# Shaping a Minibinder for a Bacterial VOC Domain Protein

A phenylalanine sits in a loop among several methionines on our target, a bacterial VOC domain-containing protein. An 82-residue minibinder meets this surface with its first and third helices. All structures and outcomes here are model predictions, and experiments might show otherwise.

Target: MPSMIFVNVPVADLKASMAYYKALGFDHNPQFTDNTAACIVISDAIYVMVLTHQKFKEFSSNPIPDAKIETGALYALSRDSREAVDAIAEAGLKAGGSEFRPAQDMGFMYSRAIADLDGHVWEYVWMDMSGEPPSA

Starting binder: MADRDEDEQRRSARNAYFRRILEEMLRRLRRWRRDDNSDAIEAMIELIRNYLRNPGRPIDEADVWVLARLFMAALTHYERRR

Modelled complex:
Amino acid sequence: MPSMIFVNVPVADLKASMAYYKALGFDHNPQFTDNTAACIVISDAIYVMVLTHQKFKEFSSNPIPDAKIETGALYALSRDSREAVDAIAEAGLKAGGSEFRPAQDMGFMYSRAIADLDGHVWEYVWMDMSGEPPSA
Amino acid sequence: MADRDEDEQRRSARNAYFRRILEEMLRRLRRWRRDDNSDAIEAMIELIRNYLRNPGRPIDEADVWVLARLFMAALTHYERRR
């Protein structure tokens, strides 16, 4: 049985972050959302908890780094096609994100990395995992 | 019985495809190594070579994803040093 992941990240503006992830196509779960935290649903087993800095400090006594200049993690999400990678990356840019590094295209794989409003980096990756020859 | 044979042929074709992906990664890493002899590129080369050492062993899709992630990191390193 696969585990679930709940990625907790601090954000400067909760409503702006919710709108950013909504623009990527990810709704929130209102049962676990209030004025200090939002539960962003990526998939059945993958969630992003966006937390105000004050809420995040309830769970950690360490200083919150500025993710725009101190990258602590890279989060990768698989996408179903090259077009799906571009669609979510462009939506992120339009919503106020930024390209973290140049796009990587090796033919058999394709990726784009977009930093969100707070500098948290999301890599969107497609790889041709079909394993079957093309139809004639 | 025909369905089992077709399933085995599909698994064999997929494994051959995954092996070709790893071989392409290796070819690119070896080209990059000529311009950049970093420990990261050399470690990735050795990892892929060890993976390819047994031609009869199936290649797991999850492992291909992990190797692809490491390959992307090596590419990022190489591009920054050019």

Each trial mutates the parent, the best binder so far.

## Trial 1

Problem: Would you expect isoleucine 21 to leucine to loosen the binder's hold?

Solution: No, the predicted hold tightens, and this becomes the parent. Both side chains touch target Phe108, so shape may matter. Binder Arg28 gains a hydrogen bond to the target's Met106 backbone, while binder Tyr17 gains target Met129 and loses one hydrogen bond to Asp128.

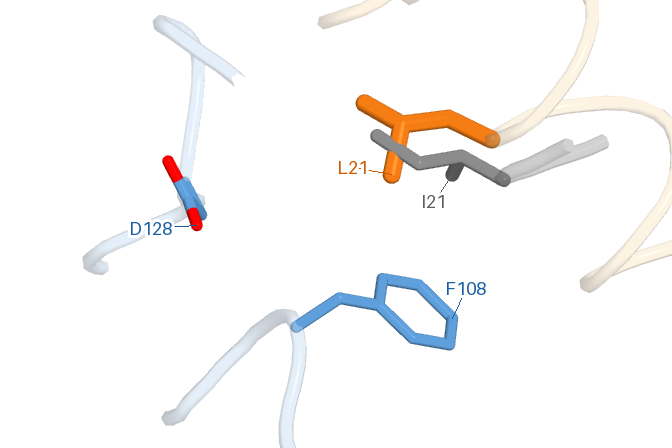
Isoleucine 21 to leucine near target Phe108 and Asp128, with the old side chain gray, the new orange and target residues blue. The close-ups each come from a single predicted structure, whose polar contacts are dashed; a bond that most other predictions lack is treated as absent in the text.

## Trial 2

Problem: Do tyrosine 17 to glycine, glutamate 61 to isoleucine and methionine 72 to threonine improve on the parent?

Solution: No, they are a large predicted step backward, and the binder cannot be placed reliably. Glycine removes a ring that lay against target Asp128, Met129 and Gly131, and threonine may fall short of Met109 and Ser111. Neither is tested alone.

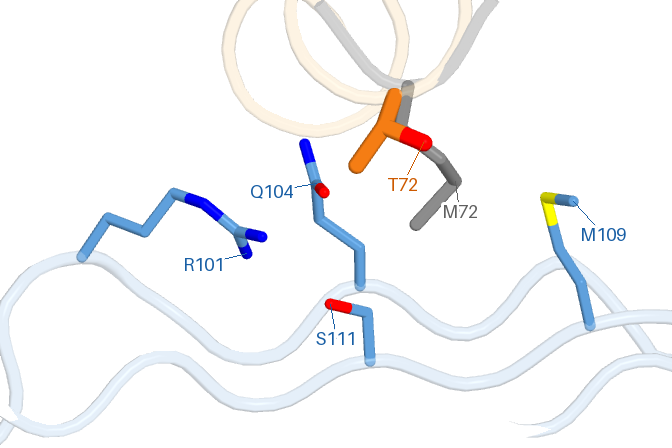
Methionine 72 to threonine, overlaid on the parent's pose, near target Gln104, Met109 and Ser111.

## Trial 3

Problem: Report the expected outcome of tyrosine 17 to histidine, leucine 21 to histidine and threonine 76 to glutamine.

Solution: Binding is likely much impaired, with no dependable placement. A polar ring may suit target Phe108 less than leucine does, and glutamine could disturb threonine's hydrogen bond to target Gln104.

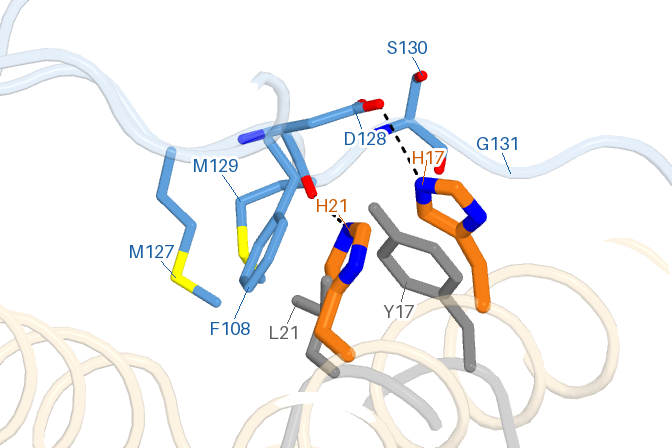
Tyrosine 17 and leucine 21, each to histidine, near target Phe108, Asp128 and Met129.

## Trial 4

Problem: Do alanine 13 to lysine, tyrosine 17 to phenylalanine and leucine 75 to isoleucine improve or worsen binding?

Solution: They sharply worsen predicted binding, leaving the arrangement uncertain. Binder Ala13 had no steady contact. Phenylalanine lacks a hydrogen-bonding side chain for the target's Asp128 backbone, and isoleucine branches differently beside Gln104 and Met106; either could contribute.

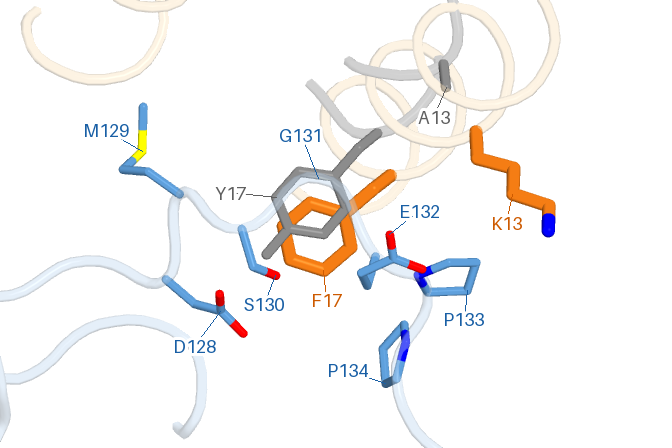
Tyrosine 17 to phenylalanine and alanine 13 to lysine beside target Asp128 through Pro134.

## Trial 5

Problem: Would you expect tyrosine 17 to histidine, arginine 28 to histidine and methionine 72 to leucine to weaken the hold?

Solution: No, the modelled hold strengthens, and all three carry forward. Binder His17 preserves tyrosine's contacts, so it probably does not explain trial 3 alone. Binder His28 still touches target Met106, without the backbone hydrogen bond. Binder Leu72 trades its hydrogen bond to target Gln104 for packing and adds Val125, perhaps fitting this largely nonpolar patch better.

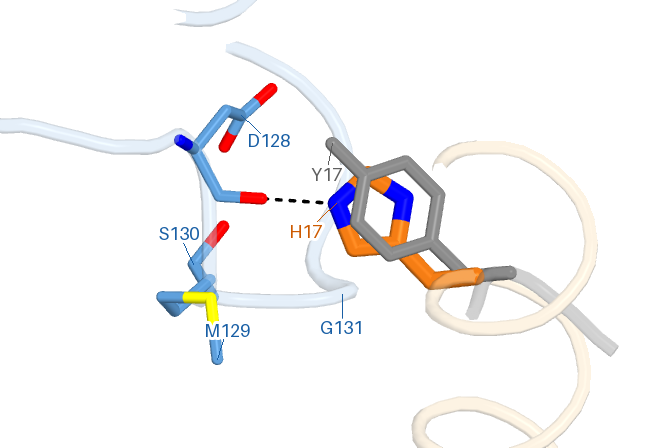
Tyrosine 17 to histidine beside target Asp128, Met129 and Gly131.

## Trial 6

Problem: Are phenylalanine 18 to leucine, leucine 75 to tryptophan and glutamate 79 to phenylalanine an improvement?

Solution: No, they are a predicted setback, and the parent stays. Binder Leu18 still meets target Met129, Trp75 adds target Asp105, and Phe79 finds no steady partner where glutamate grazed target Gln104. The contacts offer no clear explanation.

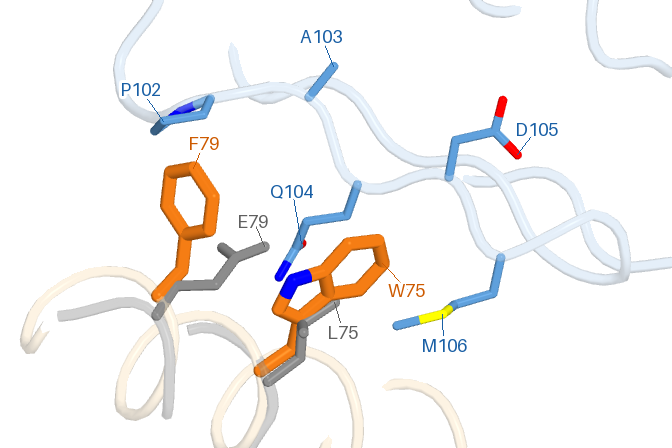
Leucine 75 to tryptophan and glutamate 79 to phenylalanine near target Gln104, Asp105 and Met106.

## Trial 7

Problem: What is the expected effect of glutamate 61 to alanine, tryptophan 65 to leucine and arginine 69 to glutamine?

Solution: Binding is likely far weaker, and no trustworthy complex emerges. Binder Trp65 spanned target Ser78, Val125, Trp126, Met127 and Met129, a surface probably too broad for leucine. Glutamine also cannot form arginine's salt bridge with target Glu123, so blame remains uncertain.

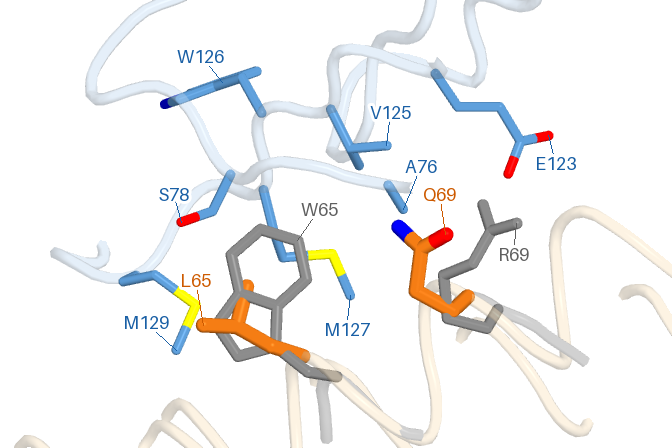
Tryptophan 65 to leucine and arginine 69 to glutamine near target Glu123, Val125 and Met127.

## Trial 8

Problem: Do glutamate 61 to glutamine, leucine 72 to isoleucine and glutamate 79 to arginine help or hurt?

Solution: Neither; the prediction looks neutral, and the parent stays. Binder Gln61 keeps target Met129. Binder Ile72 loses target Gln104 and Ser111, while Arg79 hydrogen-bonds to the target's Ala103 backbone, possibly compensating.

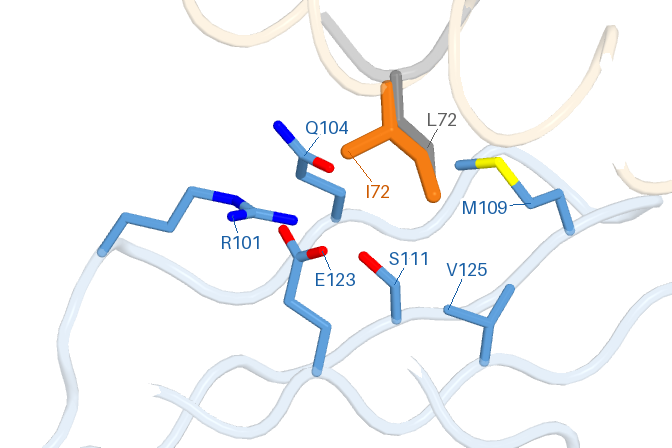
Leucine 72 to isoleucine near target Gln104, Met109, Ser111 and Val125.

## Trial 9

Problem: Would you expect glutamate 24 to methionine and alanine 68 to glycine to loosen the hold?

Solution: No, it is predicted to tighten, and both mutations are kept. Methionine replaces a charge against target Phe108, plausibly suiting the nonpolar ring. Glycine only brushes target Met109 and Met127, where alanine rested on Met127, and may make room. Their contributions cannot be separated.

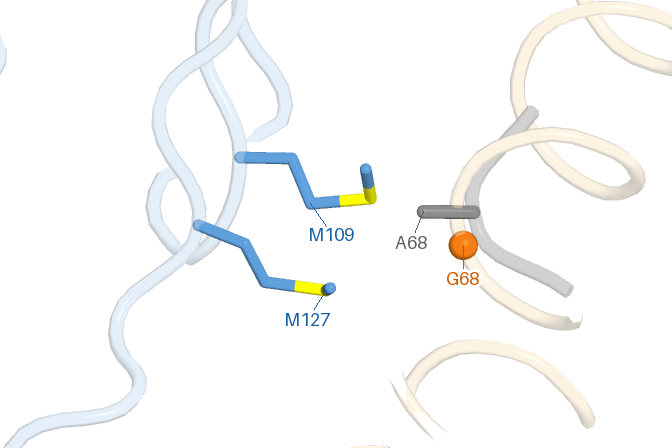
Alanine 68 to glycine near target Met109 and Met127.

## Trial 10

Problem: Do aspartate 7 to alanine, valine 66 to alanine and arginine 69 to methionine improve on the parent?

Solution: Yes, a predicted improvement, and the new parent. Binder positions 7 and 66 make no steady contact. Arg69, no longer bridging to target Glu123 in the parent, touched only target Ala76; methionine adds Val125, suggesting that a nonpolar chain fits. Binder Trp32 also gains target Met106, and Glu79 hydrogen-bonds to target Gln104.

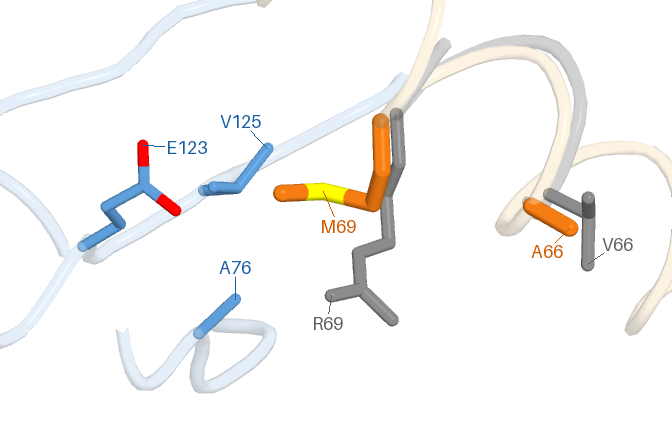
Arginine 69 to methionine and valine 66 to alanine near target Ala76, Glu123 and Val125.

## Trial 11

Problem: Report the expected outcome of phenylalanine 18 to leucine, methionine 25 to leucine and valine 64 to isoleucine.

Solution: Binding is likely much impaired. All three keep their target partners, Phe108 or Met129, and binder Trp32 loses target Met106, which hardly explains so large a drop. Leucine 18 also appears in trial 6, making it a suspect.

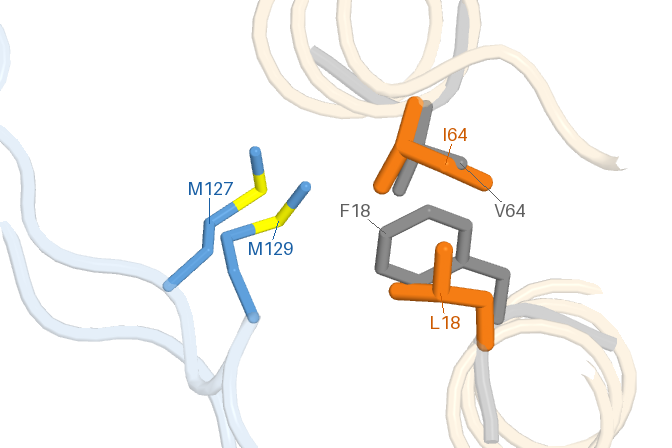
Valine 64 to isoleucine and phenylalanine 18 to leucine near target Met127 and Met129.

## Trial 12

Problem: Do arginine 27 to serine, threonine 76 to isoleucine and glutamate 79 to glutamine improve or worsen binding?

Solution: Neither, by prediction, so the parent stays. Binder position 27 has no steady partner. Binder Ile76 exchanges a hydrogen bond for packing against target Arg101 and Gln104, while Gln79 keeps its bond to Gln104.

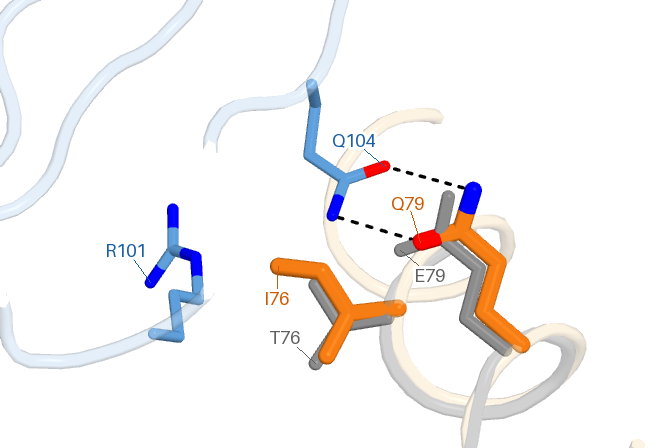
Threonine 76 to isoleucine and glutamate 79 to glutamine near target Arg101 and Gln104.

## Trial 13

Problem: Would you expect phenylalanine 18 to tyrosine to loosen the hold?

Solution: No, the computed hold is about the same, and phenylalanine stays. Either ring lies against target Met129, so the added hydroxyl seems tolerated.

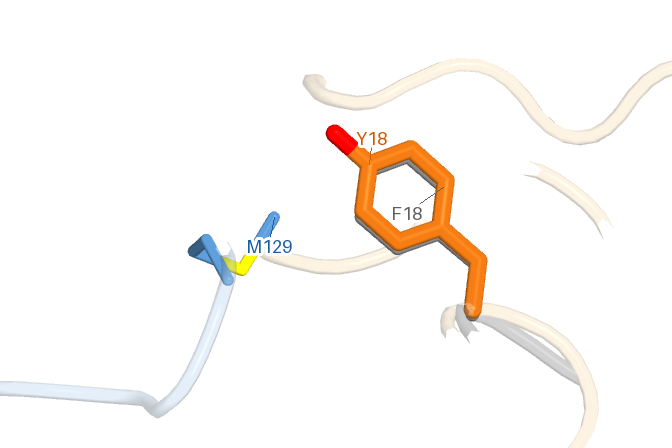
Phenylalanine 18 to tyrosine beside target Met129.

## Trial 14

Problem: Are glutamate 61 to proline and histidine 77 to aspartate an improvement?

Solution: No, they are predicted to be on par, and neither is kept. Proline only grazes target Met129, binder position 77 makes no steady contact, and binder Trp32 loses target Met106. These weakened contacts seem to matter little.

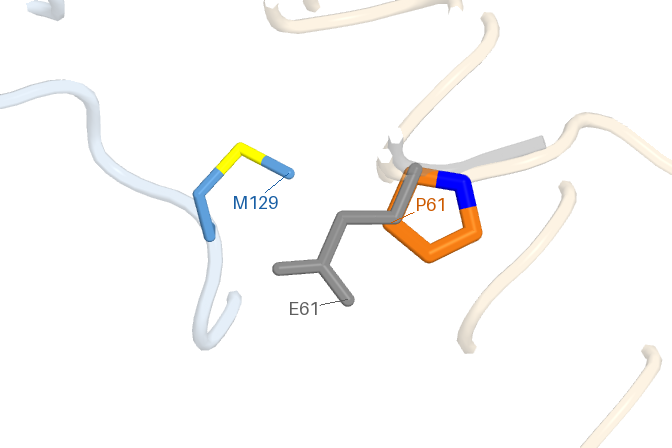
Glutamate 61 to proline beside target Met129.

## Trial 15

Problem: What is the expected effect of methionine 25 to valine, tryptophan 32 to tyrosine and phenylalanine 71 to isoleucine?

Solution: Binding is likely far weaker. Binder Val25 keeps target Phe108, but Tyr32 misses target Met106, and Ile71 loses target Phe108 and Met109. Binder Leu75 and Thr76 also lose their hold on target Gln104. Smaller side chains probably underfill this hydrophobic patch.

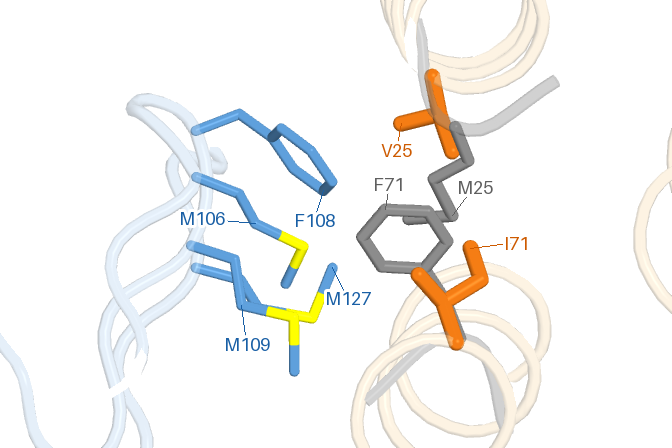
Phenylalanine 71 to isoleucine and methionine 25 to valine near target Met106, Phe108 and Met109.

## Trial 16

Problem: Do histidine 17 to lysine, leucine 21 to asparagine and glutamate 79 to glutamine help or hurt?

Solution: They hurt predicted binding. Lysine loses the hydrogen bond to the target's Asp128 backbone; asparagine supplies one but puts a polar group against Phe108. Glutamine 79 keeps its bond to target Gln104 and seems tolerated in trial 12, so the other two look likelier causes.

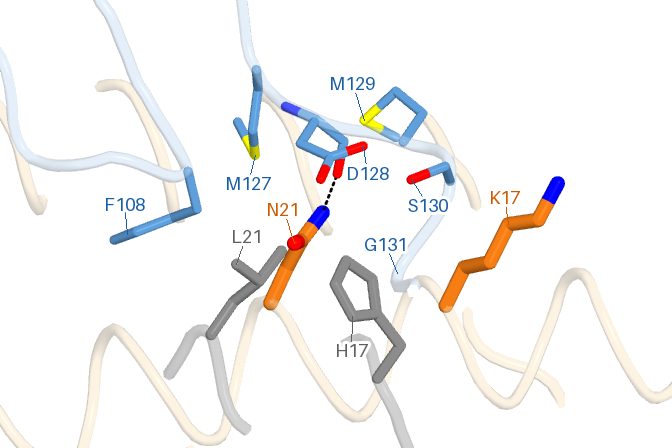
Histidine 17 to lysine and leucine 21 to asparagine near target Phe108, Asp128 and Met129.

## What the target wants

The best design comes from trial 10 and carries the mutations of trials 1, 5, 9 and 10. It is predicted to bind far better than the start, with a confidently modelled interface.

Final binder: MADRDEAEQRRSARNAHFRRLLEMMLRHLRRWRRDDNSDAIEAMIELIRNYLRNPGRPIDEADVWALGMLFLAALTHYERRR

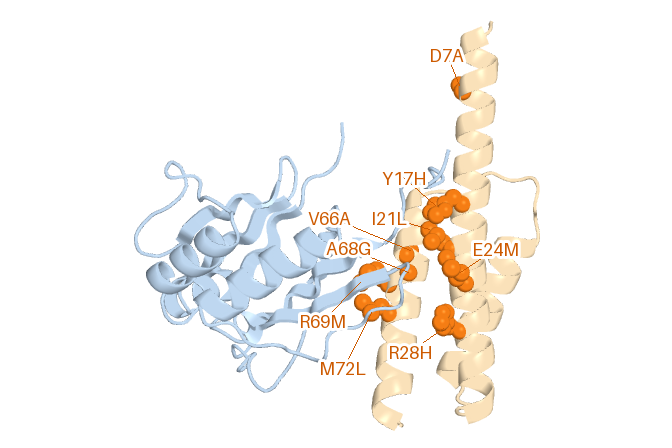
The final complex, target pale blue and binder pale orange, with side chains that differ from the start as orange spheres.

The predictions favor hydrophobic coverage, though most mutations are tested only in groups. On the binder's first helix, Leu21, Met24 and Met25 surround target Phe108, and an aromatic ring at 18 meets target Met129. On its third, Trp65 spans the target's Val125 to Met129 stretch, Phe71 covers target Met106, Phe108 and Met109, and nonpolar Met69, Leu72 and Leu75 fill in, with tiny Gly68 among them.

They also favor histidine or tyrosine at binder position 17, hydrogen-bonding to the target's Asp128 backbone. Binder positions 61, 76 and 79 tolerate some variety. The predictions caution against polar residues at 21, leucine at 18, and shrinking Trp65 or Phe71.